# Antibody Fv designs against bacteriophage HK97 gp10

The target was gp10, a tail component of bacteriophage HK97, and the binder was an antibody Fv.

Target sequence: MTDCAKVFETALAAGNAALEAAKPTPMTVVGGGERYFVSEGACGFAWVAFKGNTKFGRWAKKVGVARAAYPTGMQYWVSQGGQSVDRKEAFARAFAAVLNSNGIEAYANYRMD

Starting heavy and light chains: VH: QVQLVQSGAEVKKPGSSVKVSCKASGGTFKKYDISWVRQAPGQGLEWMGWIFVFDGMTNYAQKFQGRVIITADESSNTAYMELNSLKSEDTAVYYCAKWEAVDDDDDPSDVSEVREIWGQGTMVTVSS VL: DIVLTQTPLSLPVSLGDQASISCRSSQSLLNSFGVNVLHWYLQKPGQSPKLLIYKASDRASGVPDRFSGSGSGTDFTLKISRVEAEDLGVYFCSQSLDFLSITFGAGTKLELK

Computed backbone of the complex, before any changes:
Amino acid sequence: MTDCAKVFETALAAGNAALEAAKPTPMTVVGGGERYFVSEGACGFAWVAFKGNTKFGRWAKKVGVARAAYPTGMQYWVSQGGQSVDRKEAFARAFAAVLNSNGIEAYANYRMD
Amino acid sequence: QVQLVQSGAEVKKPGSSVKVSCKASGGTFKKYDISWVRQAPGQGLEWMGWIFVFDGMTNYAQKFQGRVIITADESSNTAYMELNSLKSEDTAVYYCAKWEAVDDDDDPSDVSEVREIWGQGTMVTVSS
Amino acid sequence: DIVLTQTPLSLPVSLGDQASISCRSSQSLLNSFGVNVLHWYLQKPGQSPKLLIYKASDRASGVPDRFSGSGSGTDFTLKISRVEAEDLGVYFCSQSLDFLSITFGAGTKLELK
Repeated sequence: MTDCAKVFETALAAGNAALEAAKPTPMTVVGGGERYFVSEGACGFAWVAFKGNTKFGRWAKKVGVARAAYPTGMQYWVSQGGQSVDRKEAFARAFAAVLNSNGIEAYANYRMD
Repeated sequence: QVQLVQSGAEVKKPGSSVKVSCKASGGTFKKYDISWVRQAPGQGLEWMGWIFVFDGMTNYAQKFQGRVIITADESSNTAYMELNSLKSEDTAVYYCAKWEAVDDDDDPSDVSEVREIWGQGTMVTVSS
Repeated sequence: DIVLTQTPLSLPVSLGDQASISCRSSQSLLNSFGVNVLHWYLQKPGQSPKLLIYKASDRASGVPDRFSGSGSGTDFTLKISRVEAEDLGVYFCSQSLDFLSITFGAGTKLELK
């Protein structure tokens, strides 16, 4: 039981470190005849999908740190990194890597807004 | 038993807004995922977005991005869907739904059973 | 967006008939875990949708075994072995592979001849 919380804390720490180290691809946005430089790159979402029928999955659902995916599985949605999809993806990949290293099948996902 | 009870029918003018409530009873509201789905008369179903009550995270369908706001109030166990800048094509029945697998506390062997709970629907009519 | 195409749109039957409804997806509905995230609903007049089948072939709680789902990837079928009066209504397929763009088929009305 405490092992699941430690894995989750380790995954968060890895995710935050990767998020902070990320180097988003800058972009220029044109609006109203003006040009705007966006150093943080494109907006988007990221999440980590992991199996819900595992000790970790049941723990995560019970304590409410991740949402249930329909119809099965669990998702941790990255709230960190503001709007930057590049930072959120970096978080999700590092988070998922920690889960996989602890025997929890997990996949990082992202989508540009 | 989880139940979702929605607010009553509304008639709205074009350009106005509507806010439909979805009150939950049973279960632990903070752990809910609440989705909103609409259905125009005689038409199919159209997903609008969801909210994860635990942290207030929302995701909206692209079609509604910028017009829809989904919120939750833990003190009243109520989720809300607000749709702005209403048009006649927004005339529909609006449903809230909770889509969740349910674990048995003492028997994890059968993998969570899927449970879907739908509200009764709220008719929103947009007419001039 | 993942497009779901249902056929037929109207299916007249007599009670006791076998009924078959097709749902074709514009792309594969297998997720990272190898699960087909395709579901079937029945909606009776004046009611909210009710889940019948999830993950292509698993019956929801309380659904009679005369309902069966099959298929994988892009092509899916719902069968009713012996239609009863309570089975009349509109059947929808739905996909939840893309959590940012959940979509539904247009529906198949199962009605008496």

The site combined strand residues such as Trp47, Trp77 and Tyr107, a loop spanning Arg67 to Thr72, and helical Lys61 and Lys62. Numbering runs sequentially along each chain, and residues without a chain label belong to the target. All structures and binding effects were computed, not measured.

## Heavy-chain V102I, light-chain Y54F and D98E

Against the starting design, this variant's predicted binding was far superior. Light-chain Asp98 had formed a salt bridge with Arg111; the longer glutamate instead lay against Trp47 and made a backbone hydrogen bond with Gln75. Heavy-chain Ile102 made no lasting contact, and light-chain Phe54 only grazed Pro71. The glutamate's reach plausibly helped, though no change was tested alone. All three were carried forward.

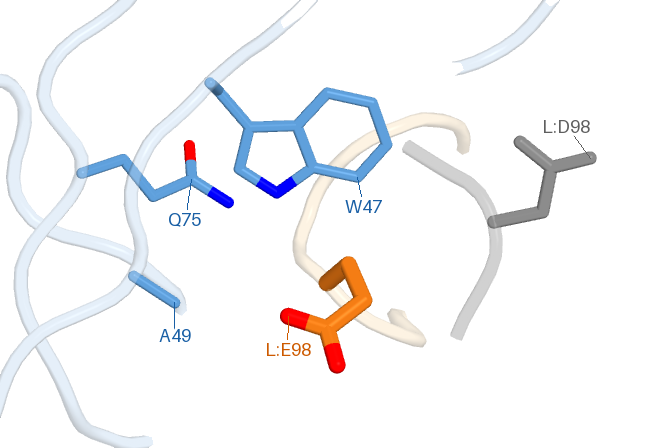
Light-chain D98E near Trp47, Ala49 and Gln75, with the old side chain (overlaid on the new pose) gray, the new one orange and target residues blue. In every panel, a dashed line is a polar contact in that particular model; the text follows the consensus of the predictions, so the two can differ.

## Heavy-chain V114Y, light-chain H39Q and E98Q

Per the model, these changes probably impaired recognition severely relative to the best design so far. Heavy-chain Tyr114 and light-chain Gln39 both kept Tyr70 but lost Pro71. Light-chain Gln98 stayed on Trp47 without the Gln75 bond. Hydrogen bonds involving Lys61, Lys62 and the Tyr70 backbone also vanished, suggesting a wider shift in fit.

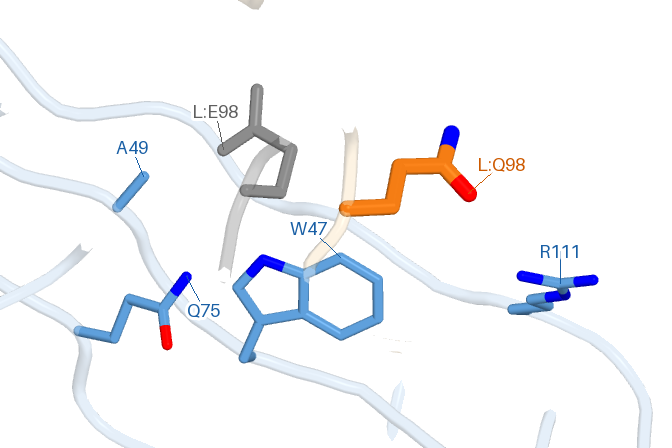
Light-chain E98Q near Trp47, Gln75 and Arg111.

## Heavy-chain W99D, V111Y and V114L

For this variant, predicted binding deteriorated sharply. No reliable complex was modelled, so its contacts were unknown. Heavy-chain Trp99 and Val114 had both rested against Tyr70, and replacing the tryptophan with a small, charged aspartate may have removed important nonpolar cover. Heavy-chain Val111 had made no stable contact.

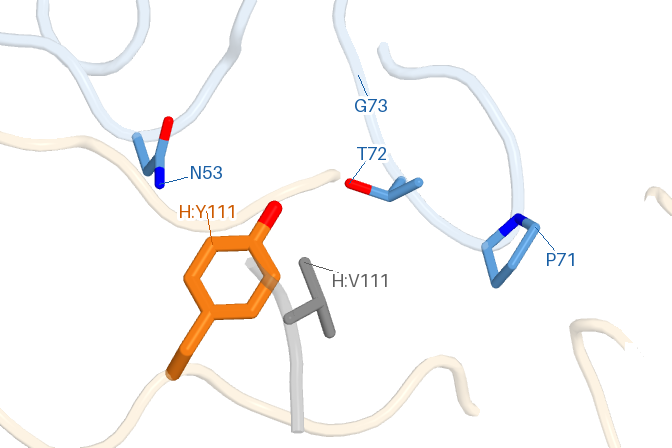
Heavy-chain V111Y, overlaid on the earlier pose, near Asn53, Pro71 and Thr72.

## Heavy-chain D103K, D107P and D110K

With these changes, the complex was expected to form much less readily, and its geometry was uncertain. Heavy-chain Asp103 had paired with Lys61, which a lysine would tend to repel. The other two aspartates had only brushed the target around Asn53, though proline may have reshaped CDR-H3.

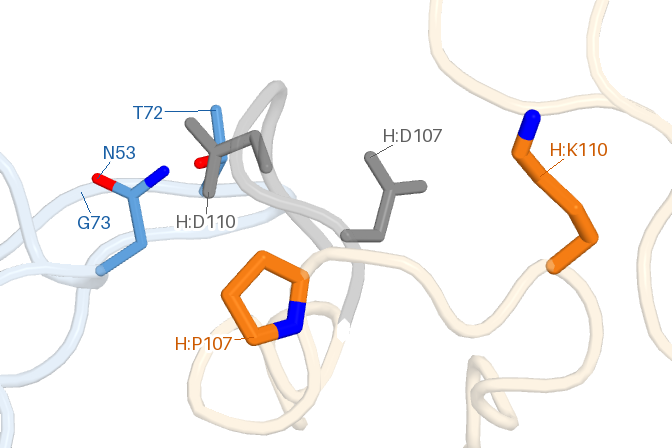
Heavy-chain D110K and D107P, overlaid on the earlier pose, near Asn53, Thr72 and Gly73.

## Heavy-chain F52I, N59D and D103E

Set against the best design so far, this variant was predicted to be far inferior. Heavy-chain Glu103 kept its charge but gave up the Lys61 salt bridge for glancing contact with Asn53 and Thr72. Heavy-chain Ile52 still met Arg67, and heavy-chain Asp59 remained peripheral. Hydrogen bonds involving Lys61 and Lys62 disappeared, so weaker anchoring to the helix may have contributed.

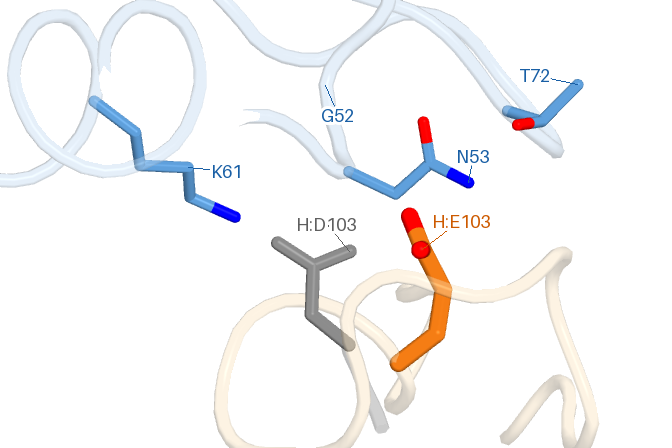
Heavy-chain D103E near Asn53, Lys61 and Thr72.

## Heavy-chain F54L and V114I, light-chain E98D

The model indicated that these changes probably weakened recognition greatly. Heavy-chain Leu54 and Ile114 kept their predecessors' contacts. Light-chain Asp98, however, lost Trp47 and Gln75 and only skimmed Arg111, consistent with a need for glutamate's extra length. Hydrogen bonds involving Lys61, Lys62 and the Tyr70 backbone were also lost.

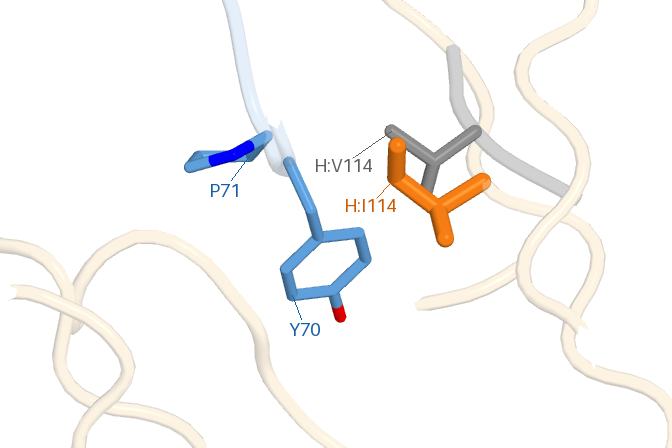
Heavy-chain V114I beside Tyr70 and Pro71.

## Heavy-chain S109G and D110R, light-chain S32N

For this variant, modelled binding improved. Light-chain Asn32 kept serine's contact with Tyr107 and added a hydrogen bond to Asn109, plausibly because its amide reached farther. Heavy-chain Gly109 and Arg110 lost their predecessors' faint contacts, while heavy-chain Asp106 settled against Lys51. The credit could not be divided, and all three changes were retained.

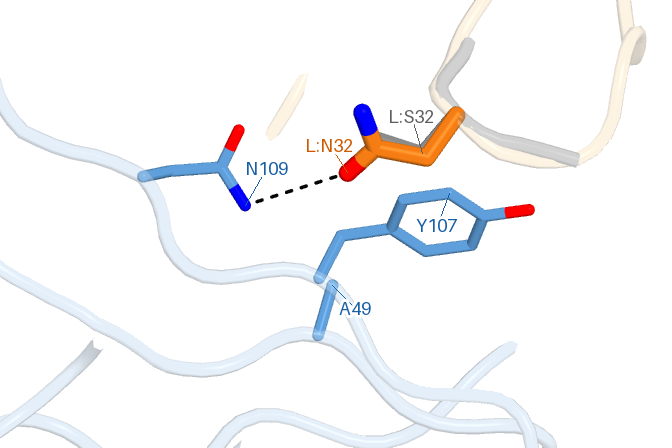
Light-chain S32N near Ala49, Tyr107 and Asn109.

## Heavy-chain W99F and A101P, light-chain F33G

After these changes, the complex was predicted to form less readily. Light-chain Phe33 had covered Ala49, Phe50, Lys51, Glu105 and Tyr107; glycine left that patch bare, and the neighbouring Asn109 bond went too. Heavy-chain Pro101 traded a backbone hydrogen bond with Lys61 for packing against Ala68 and Pro71. Heavy-chain Phe99 still touched Tyr70.

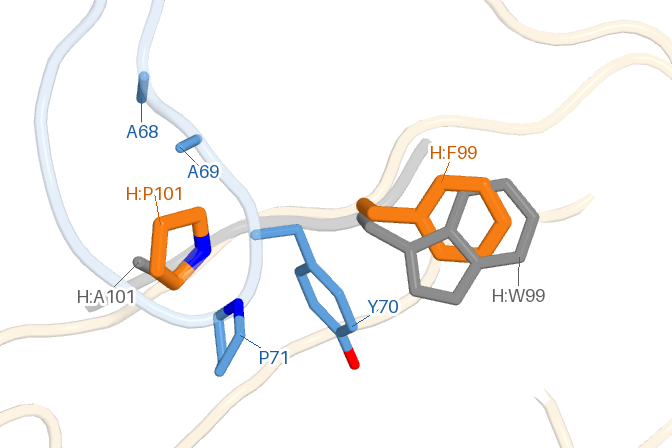
Heavy-chain A101P and W99F beside Ala68, Tyr70 and Pro71.

## Heavy-chain I102V, light-chain N32S and F33Y

Compared with the best design so far, predicted binding was far inferior, with no dependable pose. Light-chain Ser32 removed the amide that had bonded to Asn109, and the added hydroxyl of light-chain Tyr33 may have fitted its patch poorly. Heavy-chain Ile102 had had no regular partner to lose.

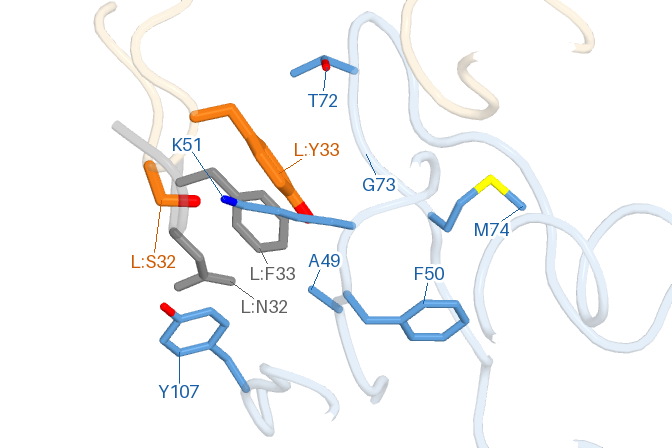
Light-chain F33Y and N32S near Ala49, Phe50, Lys51 and Tyr107.

## Heavy-chain F52G and P108A, light-chain H39L

According to the model, these changes probably enhanced recognition. Heavy-chain Phe52 had lain against Ala66 and Arg67. Glycine hardly touched Arg67, but heavy-chain Asp55 now formed a salt bridge with it and heavy-chain Met57 packed against it, suggesting that removing the ring made room. Light-chain Leu39 kept Tyr70 but lost Pro71, and heavy-chain position 108 stayed out of steady contact. All three changes were carried forward.

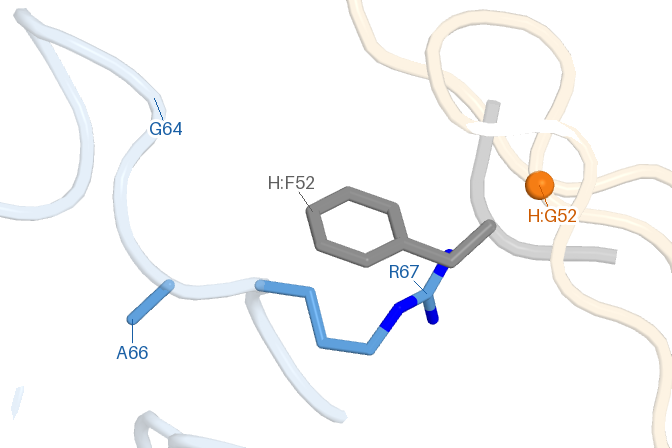
Heavy-chain F52G near Gly64, Ala66 and Arg67.

## Heavy-chain D105L, light-chain F33L and E98R

This variant's computed binding deteriorated steeply, and the Fv could not be placed reliably. Light-chain Arg98 put a longer, positive side chain where glutamate had engaged Trp47 and Gln75, while light-chain Leu33 removed an aromatic ring. Either could have contributed. Heavy-chain Asp105 had made no persistent contact.

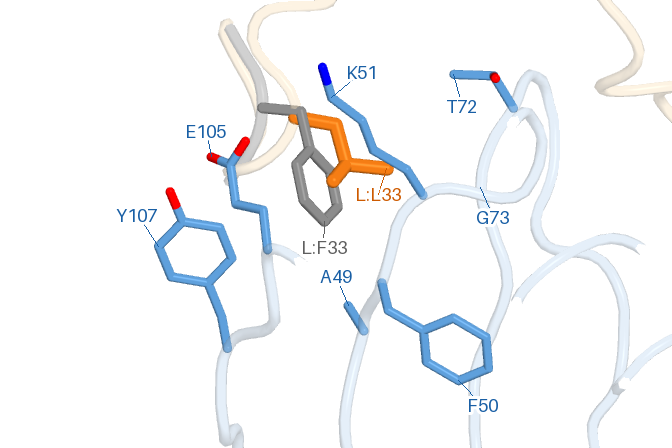
Light-chain F33L near Ala49, Phe50, Lys51 and Tyr107.

## Heavy-chain D104E, light-chain F33L and F99I

With these changes, the modelled complex formed much less readily. Light-chain Leu33 reached only Phe50 and Tyr107, and light-chain Ile99 left Ala69 and Tyr70 for Trp77. Light-chain Glu98 lost its Trp47 packing and Gln75 bond, and heavy-chain position 104 its slight touch on Asn53. The smaller aliphatic groups apparently replaced the rings poorly.

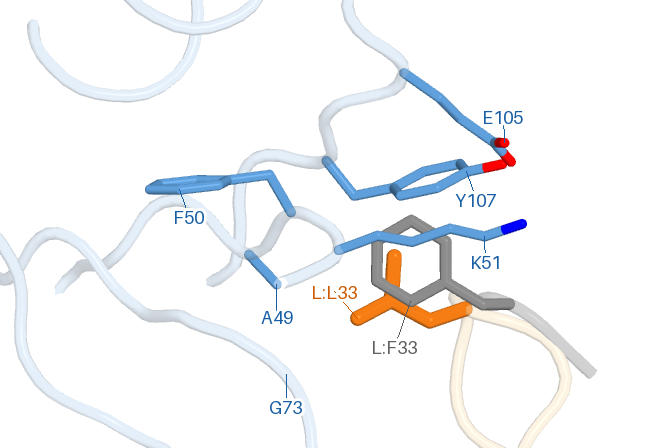
Light-chain F33L beside Phe50, Glu105 and Tyr107.

## Light-chain N32S, F33D and V37S

Against the best design so far, this variant's expected binding was far inferior, and no trustworthy structure emerged. The changes removed the amide facing Asn109, the ring on the Phe50 patch and the valine against Pro71. Small polar groups probably suited the latter two surfaces badly.

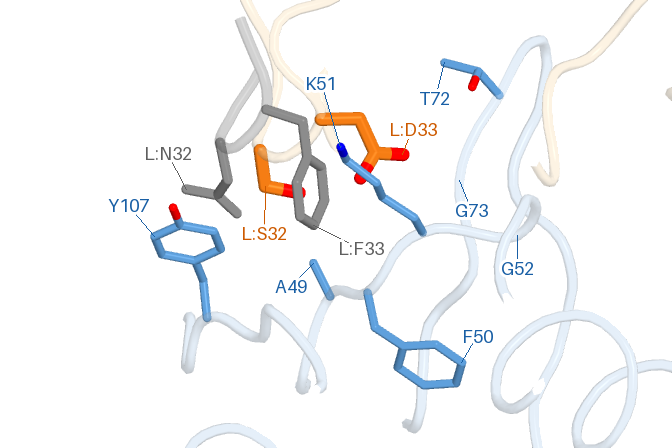
Light-chain F33D and N32S, overlaid on the earlier pose, near Phe50, Lys51 and Tyr107.

## Light-chain F33Y, L39H and F54Y

Per the model, these changes probably impaired recognition severely, leaving the pose unresolved. Light-chain Leu39 and Phe54 had contacted Tyr70 and Pro71, respectively. Histidine and tyrosine had both been accommodated there in the starting design, which cast suspicion on light-chain Tyr33 without isolating it.

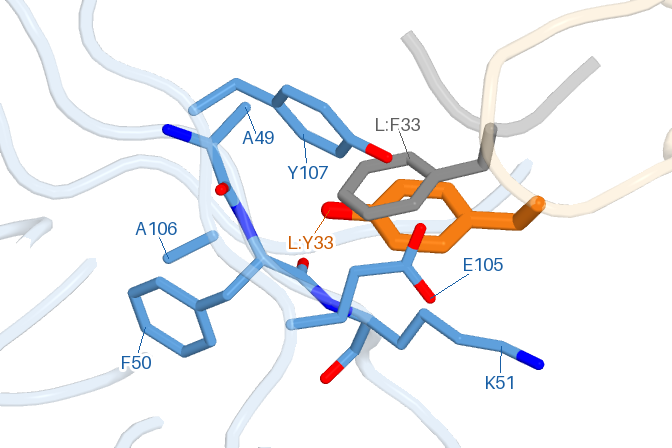
Light-chain F33Y near Ala49, Phe50, Glu105 and Tyr107.

## The resulting design

The best design overall carried heavy-chain F52G, V102I, P108A, S109G and D110R with light-chain S32N, H39L, Y54F and D98E. Its predicted binding far exceeded the starting design's, and its interface was modelled with confidence.

Final sequences: VH: QVQLVQSGAEVKKPGSSVKVSCKASGGTFKKYDISWVRQAPGQGLEWMGWIGVFDGMTNYAQKFQGRVIITADESSNTAYMELNSLKSEDTAVYYCAKWEAIDDDDDAGRVSEVREIWGQGTMVTVSS VL: DIVLTQTPLSLPVSLGDQASISCRSSQSLLNNFGVNVLLWYLQKPGQSPKLLIFKASDRASGVPDRFSGSGSGTDFTLKISRVEAEDLGVYFCSQSLEFLSITFGAGTKLELK

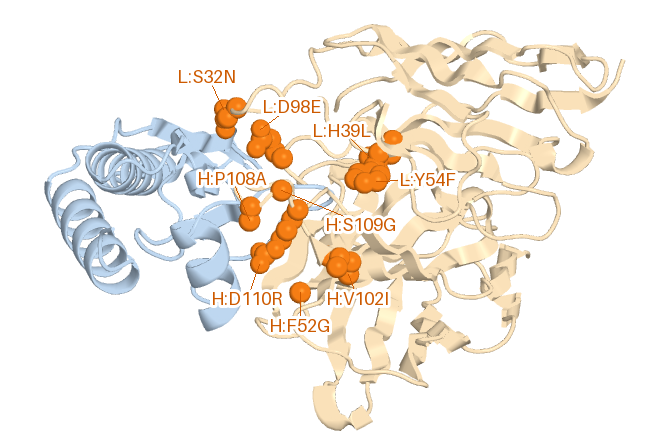
The final complex, with the target pale blue, the binder pale orange and side chains that differ from the start as orange spheres.

## What the target wants

The predictions favored largely nonpolar cover around Tyr70 and Pro71, from heavy-chain Trp99 and Val114 and light-chain Val37, Leu39, Phe54 and Phe99. Heavy-chain Glu116 and light-chain Ser96 added hydrogen bonds to Tyr70.

On the strands, they favored light-chain Phe33 over the Phe50 and Tyr107 patch, light-chain Asn32 toward Asn109, and light-chain Glu98 at Trp47 and Gln75, with light-chain Leu100 against Trp47 and Trp77. Arg67 was best served by acidic heavy-chain Asp33 and Asp55, with space left at heavy-chain position 52.

They disfavored replacing light-chain Phe33 or Glu98, heavy-chain Trp99 or Val114, or heavy-chain Ala101 or Asp103 near Lys61, even conservatively. Because every change came in a group, these preferences remained inferences.